Client: My target is a Roadblock/LC7 domain-containing protein from Myxococcota: MFAETLKKVVDNVDGGIAAVIMGLDGIPVETYVRQQDRVDINTVAMEFSFILTQVRKAGDSLAVGNLEELVVKAQRLLLICRMISPQYFIAIAITSEGNFGKARFLARLATPSLVANL

My starting design is a 78-residue minibinder: DKAVEILEEIAKRLEKFFDSFELDITFKNKSKRIYRIRVKVDDKDEDGKGKYYTIKVIYYEDDNGNGRTYIYLKVKKQ

Predicted structure:
């Protein structure tokens, strides 16, 4: 279930590398890797589980609402982290030349089915 | 103040994985307002001394007007 959803998201994005569903506790629920040896998505996402918790604290301090998405734009990698529930997020890694807009779109579309199985 | 400290700590953690990067954070509230926080990390300032975290807070309201509030901060790395 989760694996098929992650595979669809990653494989249908130009430049898709890997994706993971992970709790804010840093424990992965499911991982899909399309392009191996490009990124350790579990290790990166684990660090982001802490970062997302801190970002929510910053948002509370600024009174700006609920965290929805966090994107890191680096030289060779784009990382998209999207909250799918209060406790879980999806992280998607694509190449810096990849179709960022489509990746964000597909992650959003997958959220209802992911939430249903969490 | 507390938000800036948190964002600075986040930038420090990300430097373990990336030399330079831009962090783009999106929030949405029940009034359909979308807030974005953008953090840019440069390896060096313009004269090559130290690193700075550039933090932009972009706020806009949807109801009637597209107002944008822009807060621009440079934080020198420790």
């Amino acid at each position: 279930m989760f694996a098929e959803t992650l595979k669809k998201v990653v494989d249908n994005v130009d430049g898709g590398i890997a994706a993971v569903i992970m709790g804010l506790d840093g424990i992965p629920v499911e991982t899909y890797v399309r392009q191996q040896d490009r990124v350790d998505i579990n290790t990166v996402a684990m660090e982001f589980s802490f970062i997302l918790t801190q970002v929510r604290k910053a948002g509370d301090s600024l009174a700006v609402g609920n965290l929805e998405e966090l994107v890191v734009k680096a030289q060779r990698l784009l990382l998209i982290c999207r909250m799918i529930s209060p406790q879980y997020f999806i992280a998607i890694a694509i190449t810096s030349e990849g179709n960022f807009g489509k990746a964000r779109f597909l992650a959003r579309l997958a959220t209802p089915s992911l939430v249903a199985n969490l | 103040d507390k938000a800036v400290e948190i964002l600075e700590e986040i930038a420090k953690r990300l430097e373990k994985f990336f030399d330079s990067f831009e962090l783009d954070i999106t929030f949405k509230n029940k009034s359909k307002r979308i807030y974005r926080i953008r953090v840019k990390v440069d390896d060096k300032d313009e004269d090559g001394k130290g690193k700075y975290y550039t933090i932009k807070v972009i706020y806009y309201e949807d109801d009637n007007g597209n107002g944008r509030t822009y807060i621009y901060l440079k934080v020198k790395k420790q």

Where does it sit?

Consultant: The binder's first helix lies along the target helix spanning E47 to L62, while its first strand pairs with the target's strand from N66 to K73. Hydrophobic side chains fill the space between. All structures and binding effects here are computed, not measured. We compare each variant with the template, the best design so far.

Client: Binder F18 rests against target V72, A74 and L77, and D24 pairs backbones with target V71. Is the F18Y, D24F variant predicted to bind more strongly?

Consultant: No, it appears comparable, so the template stays. F24 keeps the backbone bond and adds packing against target V71, while Y18 retains only target A74. Gain and loss may cancel.

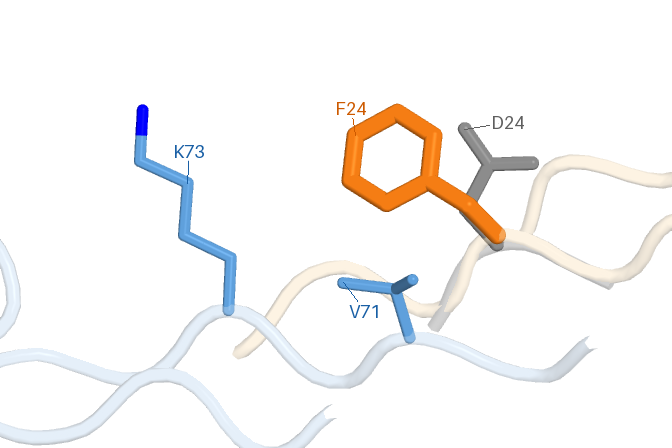
D24F beside target V71 and K73, with the old side chain gray, the new one orange and target residues blue. Throughout, dashed lines are the polar contacts of just the one model drawn; the description keeps to bonds found in a majority of the models.

Client: Binder F21 contacts target V72 and A74. Following F21L, how does binding compare with the template?

Consultant: It is predicted to be worse, with no reliable bound structure. Leucine is still hydrophobic, so the ring's size or shape probably matters.

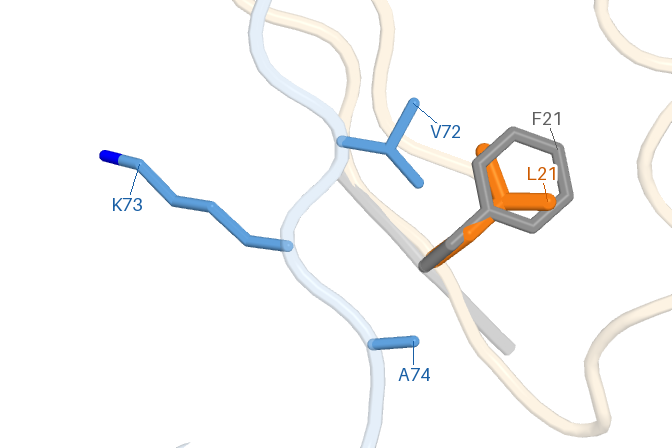
F21L with target V72, K73 and A74.

Client: Binder I6 touches target Q54, K57 and A58; F21 touches target V72 and A74; K28 meets target N66 and E68. Is I6Q, F21I, K28T likely to gain or lose affinity?

Consultant: Likely to lose a great deal, and the binder's placement is uncertain. Removing the F21 ring again may contribute, as may a polar residue at position 6.

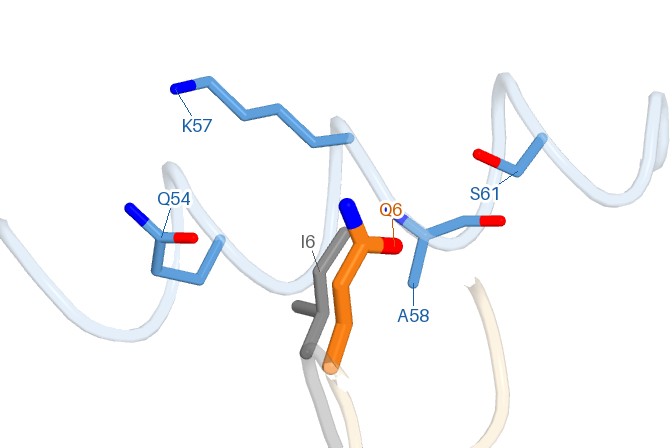
I6Q with target Q54, K57, A58 and S61.

Client: Binder F17 leans on target E47. Would F17D help or hurt?

Consultant: Neither, really, in the prediction, and it is not kept. D17 puts a negative charge near target E47, yet binder R13 now packs against that glutamate and may compensate. The ring seems dispensable.

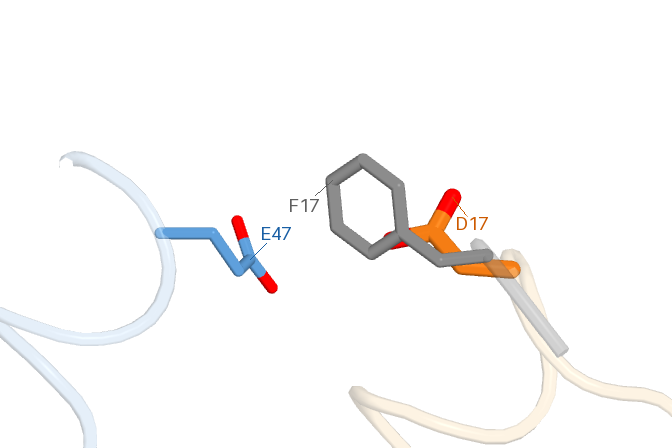
F17D beside target E47.

Client: Binder I10 nestles among target I51, Q54 and V55. What would I10R do to complex formation?

Consultant: It is predicted to be strongly disfavoured, with no dependable pose. Arginine probably forces a long, charged side chain into a largely nonpolar patch, where it sheds water without finding an opposite charge.

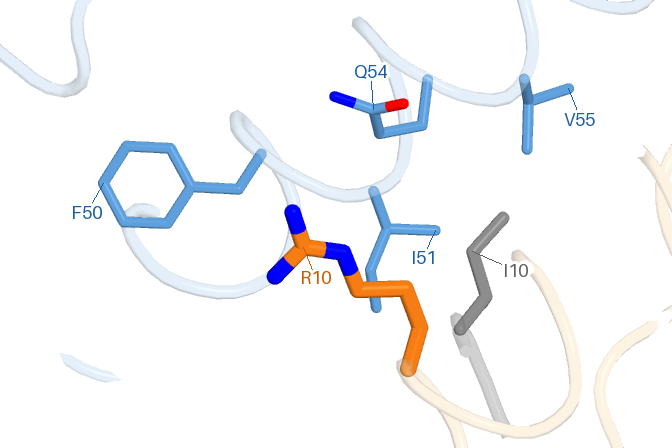
I10R with target F50, I51, Q54 and V55.

Client: Binder I6 and I10 line the target helix, and K28 bonds to target N66's backbone. Is I6E, I10P, K28V predicted to bind more strongly?

Consultant: No, it appears far weaker and has no trustworthy pose. Proline, which lacks the amide hydrogen a helix needs, is a plausible cause, although the mutations cannot be separated.

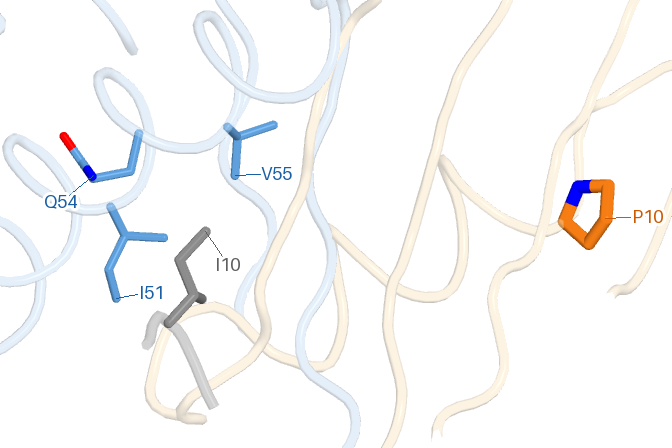
I10P, laid onto the earlier design's pose, with target I51, Q54 and V55.

Client: Binder F21 covers target V72 and A74, and T26 pairs with target E68 and E69. How does binding compare after F21K and T26I?

Consultant: It is predicted to be far worse, leaving the contacts uncertain. I suspect F21K, since the other variants lacking that ring also suffer.

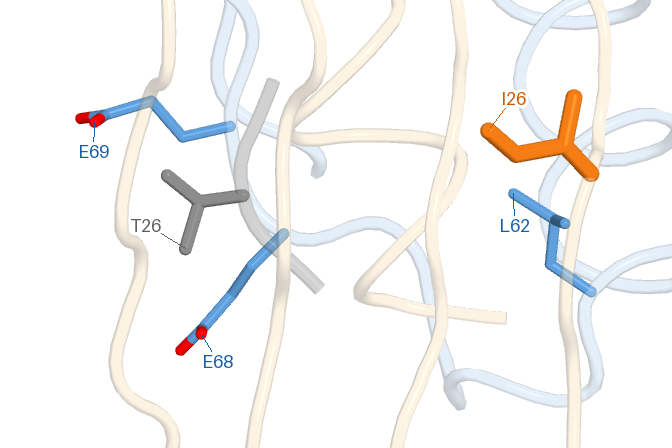
T26I, overlaid on the earlier design's pose, with target L62, E68 and E69.

Client: Binder A3 touches target L62, F18 touches target V72, A74 and L77, and E22 pairs with target K73. Should A3K, F18E, E22D gain or lose affinity?

Consultant: A large loss is expected, and no clear pose emerges. Two nonpolar contact residues become charged, which plausibly explains it. The starting design remains the template.

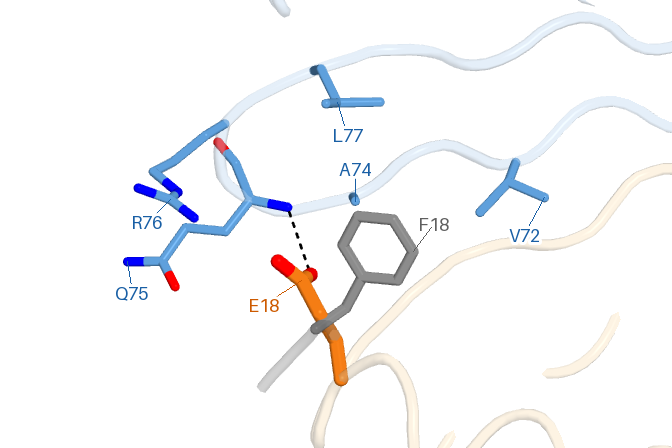
F18E with target V72, A74, Q75, R76 and L77.

Client: Binder L14 sits against target F48 and I51, and F17 against target E47. Would L14M with F17R help or hurt?

Consultant: Neither, by prediction, so the template stays. M14 trades target I51 for V72. R17 reaches target V44 and forms a salt bridge with target E47, but binder R13 loses its own, so the contacts seem merely exchanged.

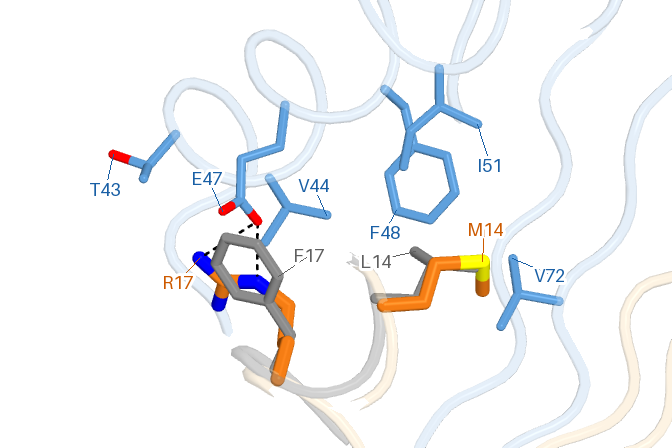
L14M and F17R with target V44, E47, F48, I51 and V72.

Client: Binder D19 lies in a loop, without lasting target contact. How would D19G affect complex formation?

Consultant: It is predicted to be favoured, and this becomes the template. G19 makes no steady contact either; binder F18 gains target F48, while F21 loses its packing on target V72 and A74. These contacts don't explain the gain. Perhaps glycine's backbone freedom eases the turn from helix to strand.

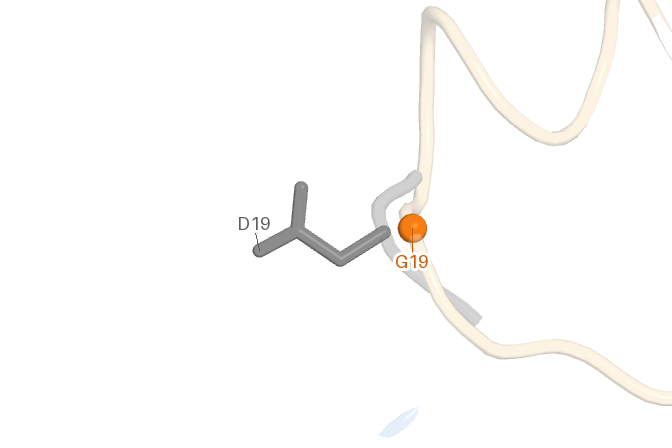
D19G, with no target residue near enough to draw.

Client: Binder F17 touches target E47, and I25 touches target V55 and L70. Is F17Y, I25W predicted to bind more strongly?

Consultant: No, it appears much weaker, with no settled placement. Position 17 tolerates quite different residues, so the likelier culprit is tryptophan crowding the space between the target's helix and strand.

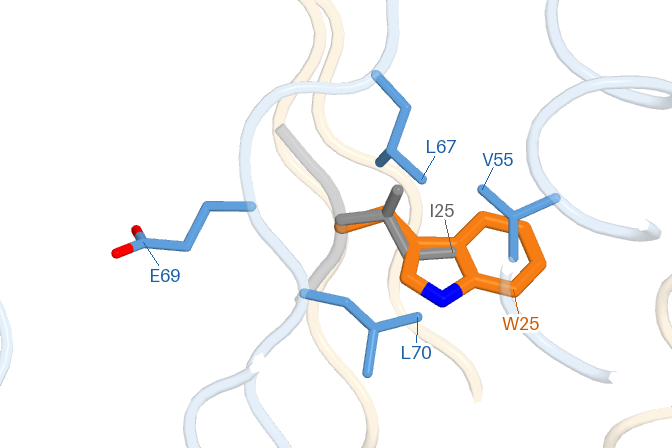
I25W with target V55, L67, E69 and L70.

Client: Binder E22 pairs with target K73, and I25 fills that space by target V55 and L70. Following E22W and I25Y, how does binding compare?

Consultant: It is modelled as far worse, again without a reliable pose. Both variants with an aromatic at position 25 fare badly, suggesting a size limit, though neither isolates it.

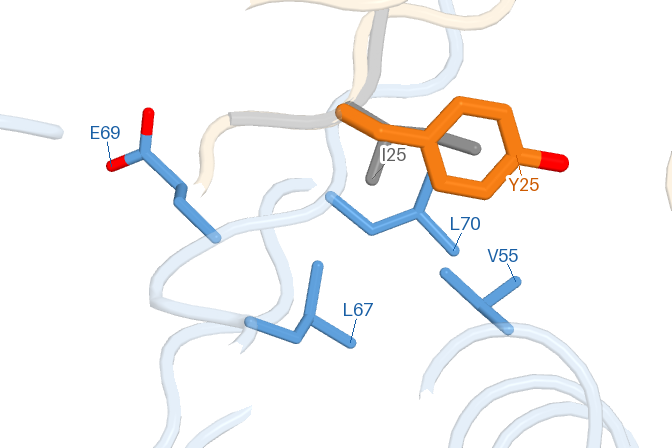
I25Y with target V55, L67, E69 and L70.

Client: Binder F17 meets target E47; F18 meets target F48, V72, A74 and L77; S20 grazes target A74 and Q75. Is F17D, F18Y, S20L likely to gain or lose affinity?

Consultant: Likely to gain, and all three enter the template. Y18 hydrogen-bonds to target E47, packs against target L77, and pairs backbones with target Q75 and R76. Binder K16, D17 and G19 add backbone bonds to that same loop, although D17 sits near target E47's like charge and L20 makes only glancing contact.

The new bonding network probably helps. Earlier variants carrying F17D or F18Y show no gain, so it may depend on the combination or on binder G19.

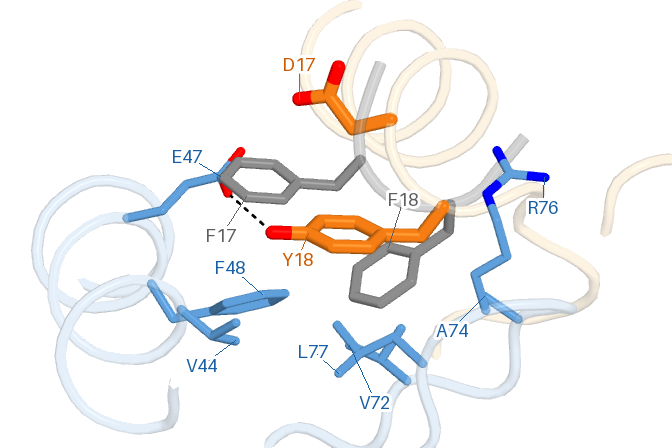
F18Y and F17D with target E47, F48, V72, A74, R76 and L77.

Client: Binder N29 brushes target V64 and G65. Would N29W help or hurt?

Consultant: Neither is predicted, so it is dropped. W29 lies more fully against both residues, but extra contact at this end of the strand apparently adds little.

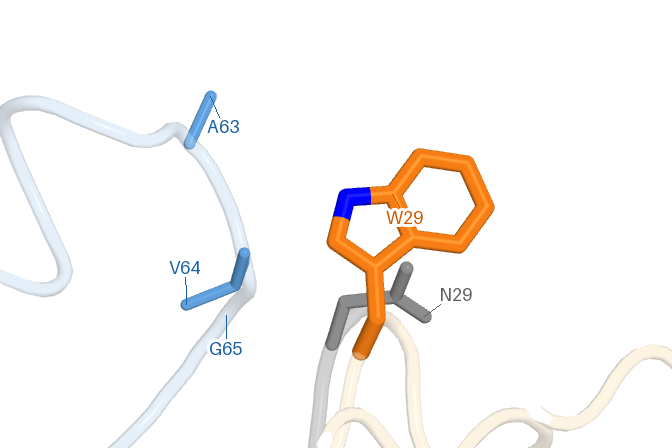
N29W with target A63, V64 and G65.

Client: Binder K2 just reaches target S61, and Y35, on the second strand, rests on target V64. What do you predict for complex formation with K2L and Y35N?

Consultant: It is predicted to be favoured, and both carry forward. N35 keeps contact with target V64 and hydrogen-bonds to its backbone, while binder I37 and Y59 gain packing on target L62 and V64, respectively. L2 remains peripheral. The smaller N35 may let the binder settle against this loop, but K2L could contribute too.

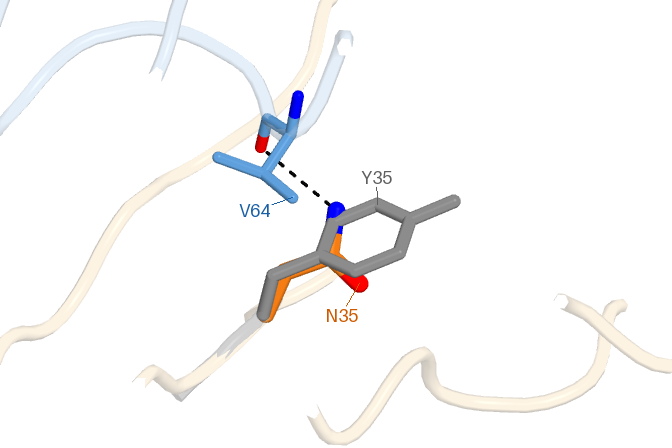
Y35N beside target V64.

Client: Binder D24 pairs with target V71, T26 pairs with target E68 and E69, and V57 skims target L62 and V64. Is D24I, T26I, V57I predicted to bind more strongly?

Consultant: No, it appears comparable, and the template stays. The strand pairing survives, I26 contacts target E69, and I57 contacts target L62. However, binder N35 loses its hold on target V64, possibly offsetting this.

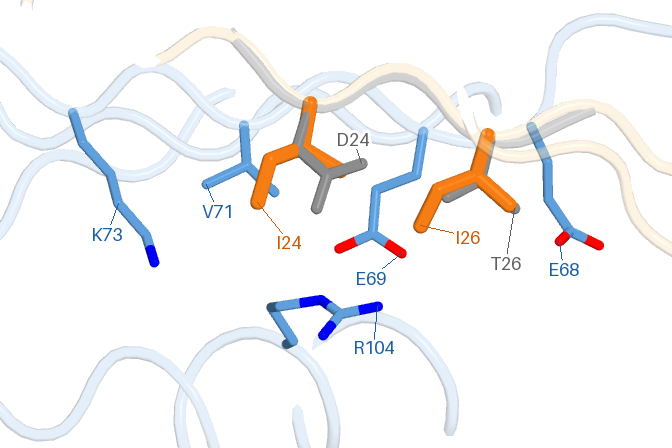
T26I and D24I with target E68, E69, V71, K73 and R104.

Client: With just T26I and V57I, at those same contacts, how does binding compare?

Consultant: It is expected to match the template, so neither is kept. The same packing appears, and binder N35 again lets go of target V64. The side chain at position 24 seems to matter little.

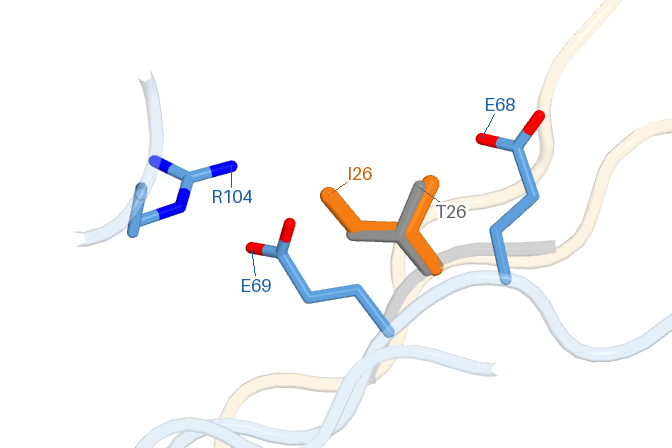
T26I with target E68, E69 and R104.

Client: Is T26I alone, opposite target E68 and E69, likely to gain or lose affinity?

Consultant: Likely neither; predicted affinity holds, and the template stays. I26 keeps both backbone bonds and packs against target E69, while binder N35 again loses target V64. This tolerance points to F21K as the cause of the earlier pair's large loss.

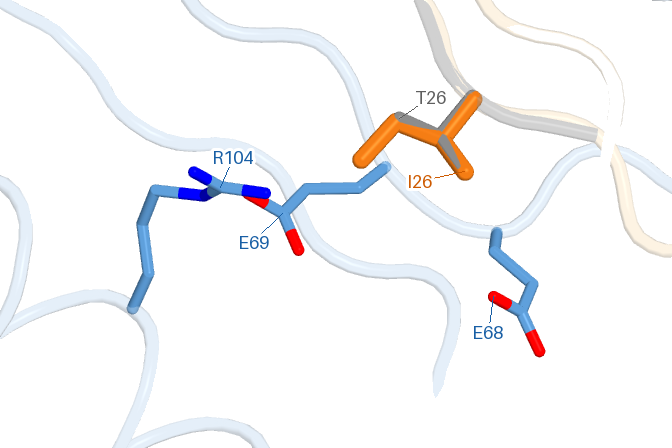
T26I beside target E68, E69 and R104.

Client: Which design comes out best overall?

Consultant: The one carrying K2L, F17D, F18Y, D19G, S20L and Y35N. It has a confidently modelled interface and is predicted to bind far better than the start: DLAVEILEEIAKRLEKDYGLFELDITFKNKSKRINRIRVKVDDKDEDGKGKYYTIKVIYYEDDNGNGRTYIYLKVKKQ

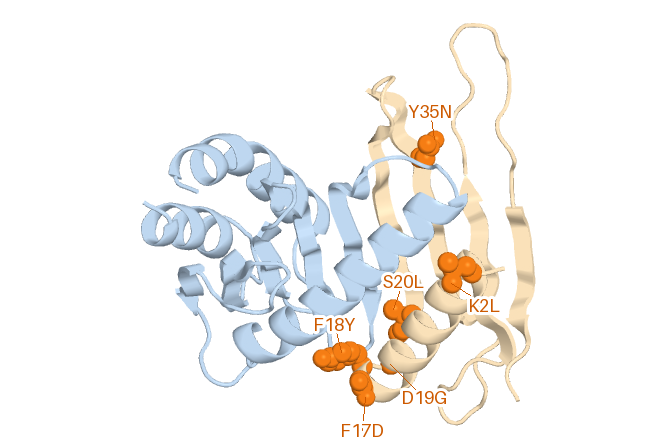
The whole final complex, with the target pale blue, the binder pale orange and side chains that differ from the start as orange spheres.

Client: What does this target want from a binder?

Consultant: The predictions favour a hydrophobic centre bordered by backbone hydrogen bonds. Binder I6, I10 and L14 supply aliphatic side chains to the target helix, while L23, I25 and F27 cover the patch around target V55, L67 and L70. Position 21 appears to prefer phenylalanine. Positions 24 and 26 pair through their backbones, which probably explains their tolerance.

The predicted gains come at the edges. One end favours glycine at binder 19, then Y18 alongside D17 and L20, engaging target E47, Q75 and R76. The other favours a small, polar N35 beside target V64, together with L2.

The predictions argue against arginine at binder 10 and losing the ring at 21. Less directly, they discourage proline at 10, a negative charge at 18 and bulky aromatics at 25. Extra packing at 26, 29 or 57 brings no predicted benefit.